Side-chain replacements in an antibody Fv against a YlbF family regulator

The surface covered by this antibody is one face of a helix and the short loop leading into it, on a YlbF family regulator from a Deltaproteobacteria bacterium. Two methionines and a tryptophan lie along the helix among glutamates and a lysine, and farther on come a glycine, a valine and another methionine.

Target sequence: MTSQDILEKVAKSMVAAGIYKDAQTAIQALAVEQIERKIAAYRKQVQKFERKYNHTLEEHSRLLEGKASMEDEEEWMEWKGAVVMLEAWQRALQELLNGAS

Starting heavy and light chains: VH: DVQLQESGPSLVKPSQTLSLTCSVTGDSITSGLWSWIRKFPGNRLEYMGYVDDSGNTFYNPSLKSRISITRDTSKNQYYLDLNSVTTEDTATYYCANLRKDYWGQGTLVTVSA VL: DIVLTQSPATLSVTPGNSVSLSCRASQSVVAFLHWYQQKSHESPRLLIKATDERASGIPSRFSGSGSGTDFTLSINSVETEDFGMYFCQQGYNELRTFGGGTKLEIK

In silico complex, binder last:
């Protein structure tokens, strides 16, 4: 049984239970929920750093230029990773919603 | 200005140890990760390992039984030793600090009988 | 090991045109994908750090994008000085690895 078979079975059960009107709507809702969970997690991580330093990653990068310690660089990479992944998941959500229209 | 300069033999015989020195000026090797990287004929790059600011090392598992990276902070130098070389070890060897984008000029080492 | 696959192996372009170089990782490297240029008889030079951060002194015609396993280096309006080898490199895990390279040559 493939991952697509499992997803379709779940979607059909939700339709049969009256939660969604059809399988396509159910599948989109499940995907949106998972993407939104990823967005929320990365946004929280970005906000953690923005609160810690009271500026954006872009501003932080300028302040560290030429002067970053190893610890500064490791933290910068964690923050950068969160920013990149947040944008990637936001883009995935937008593409999913546009493809469904 | 920061400069990295590789030095050592350009020809090594099979089964011997390849030993290279990286001399660093303009920055201290007690800060950051100091690496050895080699480029084989055919443009394939291989990361060999590093020594860090505390003297701890990391080695590419494919080289782990043969490689040693050490440093002398008083001379601001770090070193590569690669044991039991074969012709497959013929490459241009670079010392580098990837995070700061420091690279030596590279030194070609040929392993030949 | 995280394997980085670069494509195409060779890219022929007329100066003034734009190109895109691909790097795909065997597993997610999050954002920790870097791009290097190496011209004949020179050491590698960092172009793009961490997906999309241009290194100091790199012209704005170079840009990077991507995330996870799929990354692109874009060069808008290629200049004659841009011909040479381009390598991607991941710094996600302790064992850094490089892609096989893309040769950018004049058409």
């Amino acid at each position: 049984m493939t991952s697509q078979d499992i997803l379709e079975k779940v979607a059909k059960s939700m339709v049969a239970a009256g939660i969604y009107k059809d399988a396509q709507t159910a599948i989109q809702a499940l995907a949106v929920e998972q993407i939104e969970r990823k967005i929320a997690a990365y946004r929280k991580q970005v906000q953690k750093f923005e609160r810690k330093y009271n500026h954006t990653l872009e501003e932080h990068s300028r302040l560290l230029e030429g002067k970053a310690s190893m610890e500064d660089e490791e933290e910068w990479m964690e923050w950068k990773g969160a920013v990149v992944m947040l944008e990637a998941w936001q883009r995935a959500l937008q593409e999913l919603l546009n493809g469904a229209s | 200005d920061v400069q990295l300069q590789e030095s050592g033999p350009s020809l090594v015989k099979p089964s011997q140890t390849l030993s290279l020195t990286c001399s660093v000026t303009g920055d201290s090797i007690t800060s950051g990760l100091w690496s050895w990287i080699r480029k084989f004929p055919g443009n394939r790059l291989e990361y060999m390992g590093y020594v860090d600011d505390s003297g701890n090392t990391f080695y590419n598992p494919s080289l782990k039984s043969r490689i040693s990276i050490t440093r002398d902070t008083s001379k601001n130098q770090y070193y590569l030793d690669l044991n039991s070389v074969t012709t497959e070890d013929t490459a241009t060897y670079y010392c580098a600090n990837l995070r700061k984008d420091y690279w030596g000029q590279g030194t070609l080492v040929t392993v030949s009988a | 090991d995280i394997v980085l696959t670069q494509s195409p192996a060779t890219l022929s372009v007329t100066p003034g045109n734009s190109v895109s170089l691909s790097c795909r990782a065997s597993q997610s490297v999050v954002a920790f994908l870097h791009w290097y240029q190496q011209k004949s008889h020179e050491s590698p030079r960092l172009l793009i750090k961490a997906t999309d951060e241009r290194a100091s002194g790199i012209p704005s015609r170079f840009s990077g994008s991507g995330s996870g396993t799929d990354f692109t280096l874009s060069i808008n309006s290629v200049e004659t000085e841009d011909f040479g080898m381009y390598f991607c490199q991941q710094g996600y895990n302790e064992l850094r690895t490089f892609g096989g390279g893309t040769k950018l040559e004049i058409k």

Numbering runs sequentially along each chain and follows no antibody scheme. Binder residues are marked heavy-chain or light-chain. All structures and effects here come from a prediction model, and real binding may differ. Each variant is built on, and compared with, the best design so far, called the parent.

At the start, heavy-chain Leu33 rests on target Met70. Light-chain Val30, Ala31 and Phe32, in CDR-L1, cover target Met77, Gly81, Val84 and Met85. Light-chain Lys49, Ala50, Asp52 and Glu53, in and beside CDR-L2, gather around target Trp76, Met77 and Lys80.

The first variant has phenylalanine in place of heavy-chain Asp53, tryptophan in place of light-chain Phe32 and valine in place of light-chain Ala50. Predicted binding is reduced. In the parent, these positions respectively graze target Met70, lie against Met77, and sit among Trp76, Met77 and Lys80. The variant cannot be placed reliably on the target. All three side chains grow, so crowding is plausible, but none can be singled out.

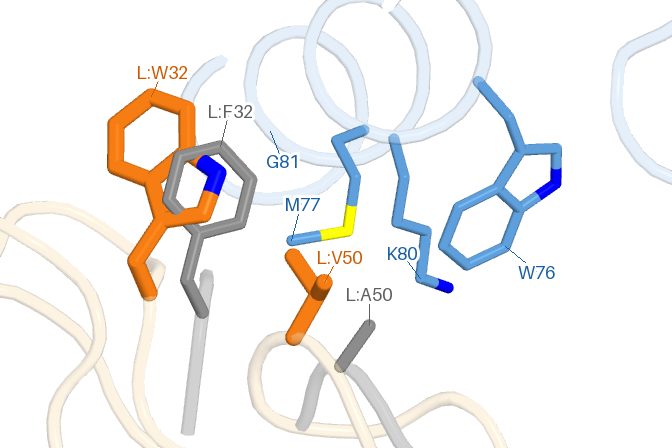
Valine in place of light-chain Ala50 and tryptophan in place of light-chain Phe32 near target Trp76, Met77 and Lys80, with old side chains gray, new ones orange and target residues blue. Each close-up shows one of several predicted models, with close polar atoms joined by dashes; only those that persist from model to model count as bonds in the text.

With arginine in place of heavy-chain Gly32, in CDR-H1, predicted binding is essentially unchanged. The glycine only grazes target Met70, and the arginine brushes Ala68, Met70 and Glu73 without settling against any. Heavy-chain Lys100 gains a salt bridge to target Glu73, to no evident benefit. The position seems to have room for a long side chain, but the parent stays.

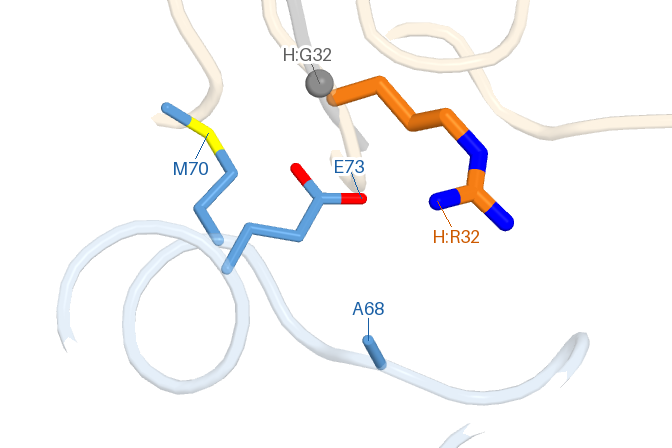
Arginine in place of heavy-chain Gly32, with target Ala68, Met70 and Glu73.

Three light-chain replacements come together: valine in place of Ala31, histidine in place of Phe32 and glutamate in place of Asp52. They reduce predicted binding. The original residues touch target Val84, touch Met77 and form a salt bridge with Lys80, respectively, whereas the variant has no dependable docked structure. Glutamate keeps the charge but extends its reach, histidine is more polar, and valine adds bulk. Any of these could be responsible.

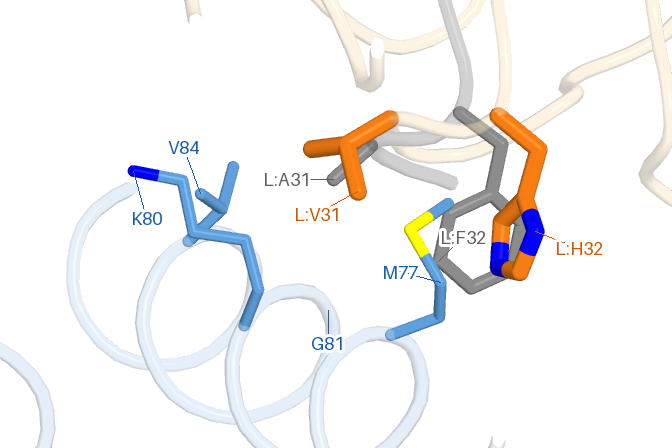
Valine in place of light-chain Ala31 and histidine in place of light-chain Phe32, with target Met77, Lys80, Gly81 and Val84.

Valine in place of light-chain Phe32, on its own, improves predicted binding. Both side chains lie against target Met77, so the contacts do not explain the gain. An aromatic ring is apparently unnecessary here, and a less bulky group may fit more easily against the helix. This variant becomes the parent.

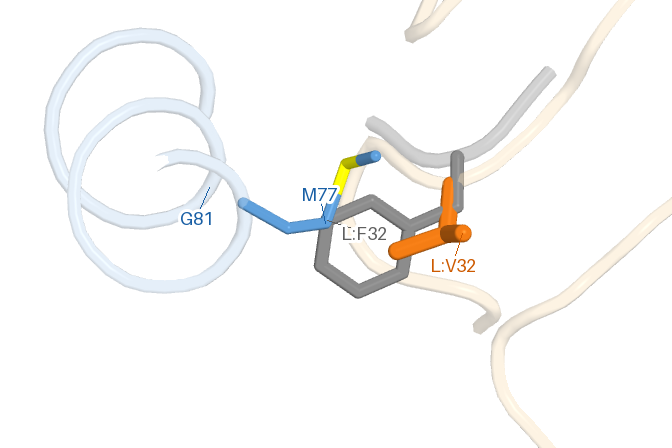
Valine in place of light-chain Phe32, with target Met77 and Gly81.

With isoleucine in place of light-chain Asp52, predicted binding is greatly reduced. The aspartate forms a salt bridge with target Lys80, and without it the model is unsure where the antibody sits. A branched hydrocarbon cannot pair with the lysine's positive charge, which suggests that this bridge helps hold CDR-L2 in position.

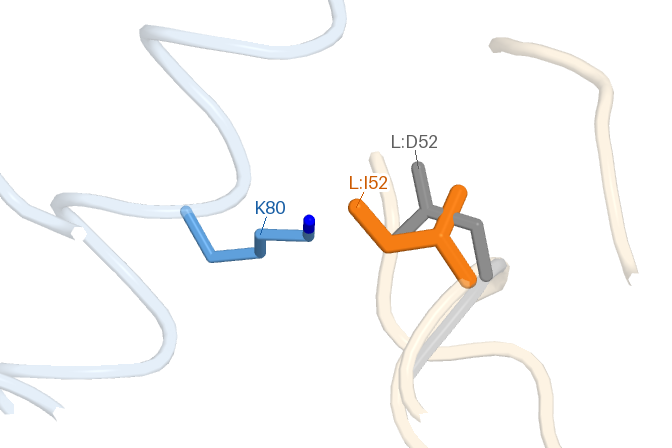
Isoleucine in place of light-chain Asp52, laid onto the parent's pose, with target Lys80.

Another variant combines aspartate in place of heavy-chain Gly32, arginine in place of light-chain Val32 and histidine in place of light-chain Tyr92. Predicted binding is improved. Heavy-chain Asp32 rests against target Met70, which the glycine only grazed. Light-chain Arg32 keeps the contact with target Met77 and adds a salt bridge to Glu74. Arginine suits such a spot, since its flexible hydrocarbon stem can lie along a methionine while its tip reaches an acid. Light-chain position 92, in CDR-L3, has no lasting contact with the target as either residue.

Elsewhere, heavy-chain Arg99 gains a hydrogen bond to the backbone of target Ala68, while heavy-chain Asp53 loses touch with target Met70 and light-chain Ala50 with target Lys80. This comparison cannot divide the credit, and all three replacements pass into the new parent.

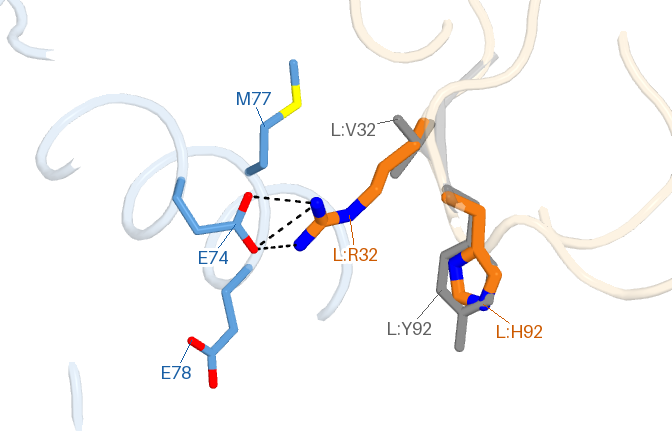
Arginine in place of light-chain Val32 and histidine in place of light-chain Tyr92, with target Glu74, Met77 and Glu78.

Valine in place of heavy-chain Arg99, in CDR-H3, brings a large reduction in predicted binding. The arginine hydrogen-bonds to the backbone of target Ala68, lies against Met70 and Glu73, and forms a salt bridge with Glu73. With valine, no convincing complex emerges. A short nonpolar side chain can make neither polar interaction, so the antibody probably loses its anchor where the target loop meets the helix.

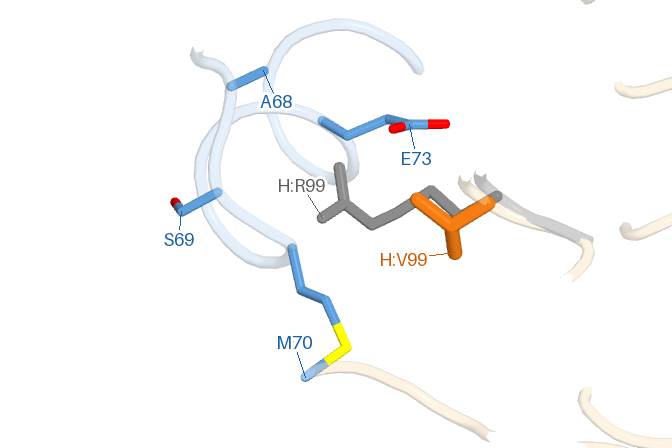
Valine in place of heavy-chain Arg99, laid onto the parent's pose, with target Ala68, Ser69, Met70 and Glu73.

Glycine in place of heavy-chain Asp32 restores the starting residue, and predicted binding is reduced. The close contact with target Met70 fades to a graze, and heavy-chain Arg99 loses both its hydrogen bond to target Ala68 and its contact with Met70. This isolates a contribution from the aspartate in this parent. It may act partly by holding heavy-chain Arg99 in a useful orientation. Having just any side chain is probably not enough, as arginine here made no difference in the starting design.

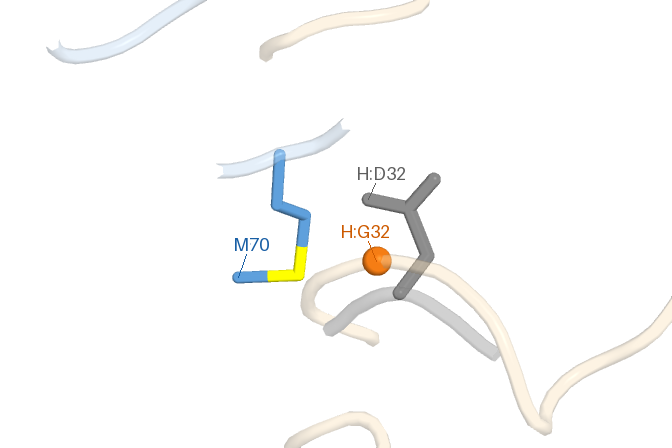
Glycine in place of heavy-chain Asp32, with target Met70.

Glutamate in place of heavy-chain Asp32 is combined with leucine in place of light-chain Ala50 and lysine in place of light-chain Asp52. Predicted binding falls sharply. In the parent these positions meet target Met70, Trp76 with Met77, and Lys80, respectively, but the variant's placement is uncertain. The new lysine would face a like charge on target Lys80, and the leucine may crowd the helix. Charge reversal is a reasonable suspect given the isoleucine result, though it is not isolated.

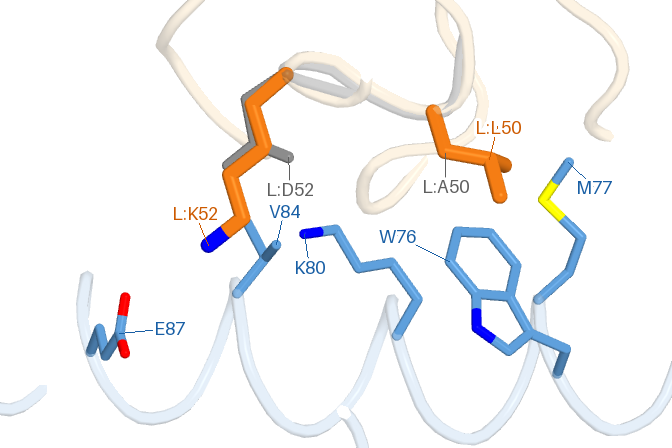
Leucine in place of light-chain Ala50 and lysine in place of light-chain Asp52, laid onto the parent's pose, with target Trp76, Met77, Lys80 and Val84.

A further variant carries aspartate in place of heavy-chain Arg99, valine in place of light-chain Ala31 and arginine in place of light-chain Glu53. The result is reduced predicted binding. Heavy-chain Asp99 only grazes target Met70, giving up the arginine's bonds to Ala68 and Glu73. Light-chain Val31 extends the alanine's contact with target Val84 to Lys80 and Gly81. Light-chain Arg53 stays against target Trp76 but trades a salt bridge with Lys80 for one with Glu73. The new contacts apparently fail to repay the lost ones, though the separate effects are unknown.

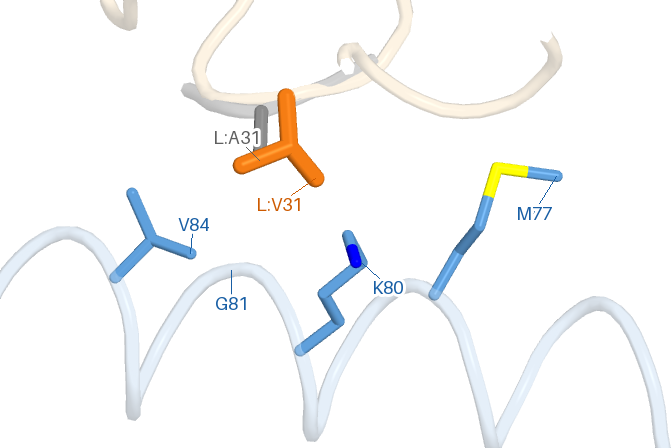
Valine in place of light-chain Ala31, with target Met77, Lys80, Gly81 and Val84.

When aspartate stands in place of light-chain Ala50, predicted binding is greatly reduced. The alanine's methyl group nestles against target Trp76 and Met77, while the aspartate variant finds no well-defined position. Although target Lys80 is close, a carboxylate here would probably be pressed against nonpolar groups and cut off from water. Both earlier variants that enlarged this alanine also fared worse, though each carried other replacements.

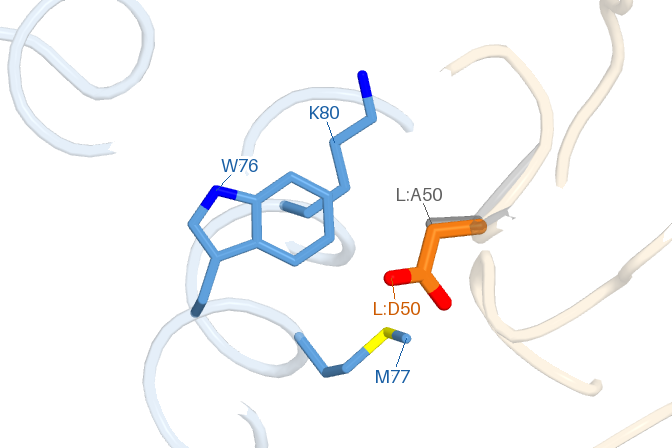
Aspartate in place of light-chain Ala50, laid onto the parent's pose, with target Trp76, Met77 and Lys80.

Isoleucine in place of light-chain Val30 gives improved predicted binding. The partners remain target Gly81 and Met85. Glycine has no side chain and leaves a shallow hollow on the helix, which isoleucine's extra carbon may fill more completely while keeping a nonpolar contact with the methionine. The replacement is carried into the parent.

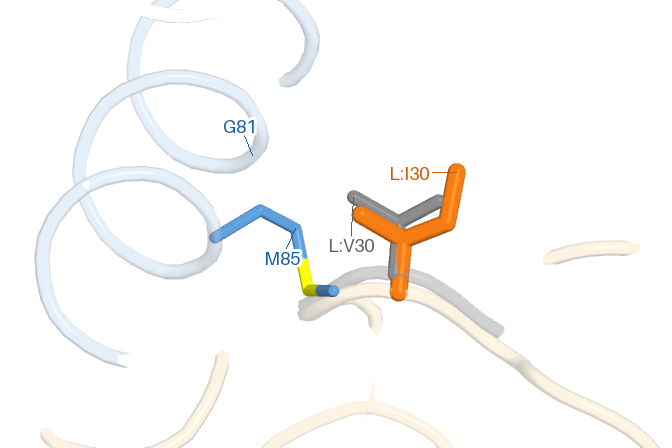
Isoleucine in place of light-chain Val30, with target Gly81 and Met85.

With tyrosine in place of heavy-chain Arg99, predicted binding drops steeply. The arginine's network with target Ala68, Met70 and Glu73 gives way to a complex too uncertain to read. Tyrosine is large and can donate a hydrogen bond, but it is rigid and uncharged. Together with the valine and aspartate variants, this suggests that the site needs both reach and positive charge.

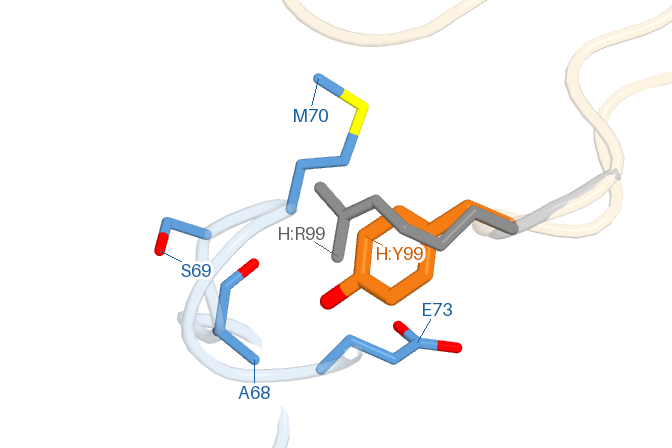
Tyrosine in place of heavy-chain Arg99, laid onto the parent's pose, with target Ala68, Ser69, Met70 and Glu73.

Arginine in place of light-chain Ile30 greatly reduces predicted binding. The antibody shifts on the target, and the residue leaves target Gly81 and Met85 for a salt bridge with Asp72. A long charged side chain is presumably a poor match for the nonpolar hollow, and the new bridge does not make up for the original arrangement.

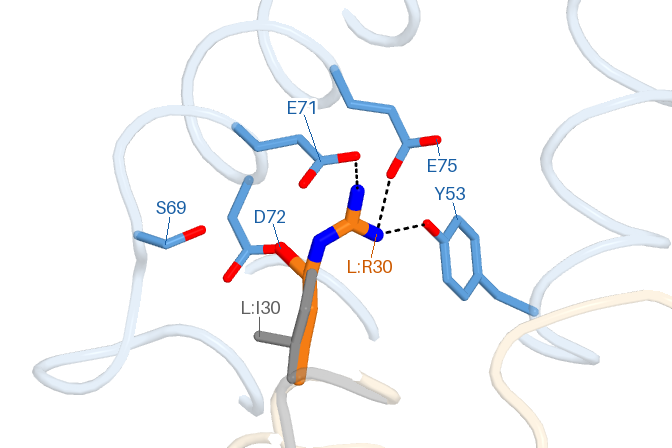
Arginine in place of light-chain Ile30, with the parent laid onto the variant's pose, near target Ser69, Glu71, Asp72 and Glu75.

With asparagine in place of light-chain Ile30, predicted binding is reduced. Asparagine still touches target Met85 but loses Gly81. It is close to isoleucine in size, so its polar amide and different shape are the likely causes.

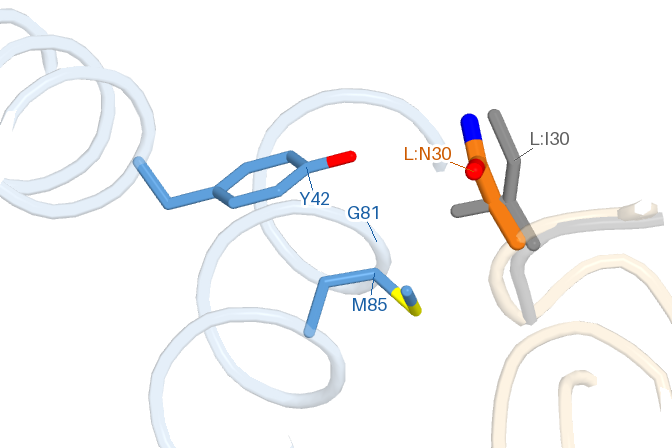
Asparagine in place of light-chain Ile30, with target Tyr42, Gly81 and Met85.

The best design overall is the parent carrying heavy-chain Asp32 and light-chain Ile30, Arg32 and His92. Its predicted binding is greatly improved over the start, and its interface is modelled with confidence.

Final heavy and light chains: VH: DVQLQESGPSLVKPSQTLSLTCSVTGDSITSDLWSWIRKFPGNRLEYMGYVDDSGNTFYNPSLKSRISITRDTSKNQYYLDLNSVTTEDTATYYCANLRKDYWGQGTLVTVSA VL: DIVLTQSPATLSVTPGNSVSLSCRASQSVIARLHWYQQKSHESPRLLIKATDERASGIPSRFSGSGSGTDFTLSINSVETEDFGMYFCQQGHNELRTFGGGTKLEIK

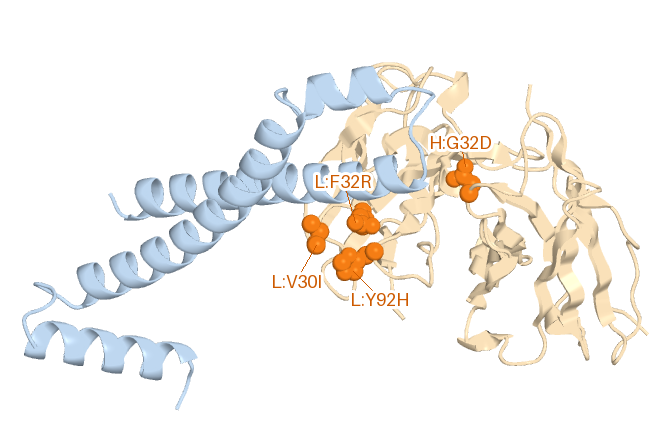
The whole final complex, with the target pale blue, the binder pale orange and side chains that differ from the start as orange spheres.

The predictions favor a binder that covers this helix's nonpolar residues and answers the charges beside them. At the loop end, they favor heavy-chain Arg99 reaching target Ala68 and Glu73, with heavy-chain Asp32 in support and heavy-chain Leu33 on target Met70. In the middle, light-chain Arg32 and Lys49 lie against target Met77 and pair with Glu74 and Glu73, respectively, although neither is tested alone. Light-chain position 50 appears to need a small nonpolar residue against target Trp76 and Met77, and target Lys80 is best met by acids, light-chain Asp52 and Glu53. At the far end, a branched nonpolar residue such as isoleucine suits light-chain position 30 over target Gly81 and Met85, with light-chain Ala31 on target Val84. The predictions argue against replacing heavy-chain Arg99, removing the charge of light-chain Asp52, charging or probably enlarging light-chain Ala50, and putting polar or charged groups at light-chain position 30.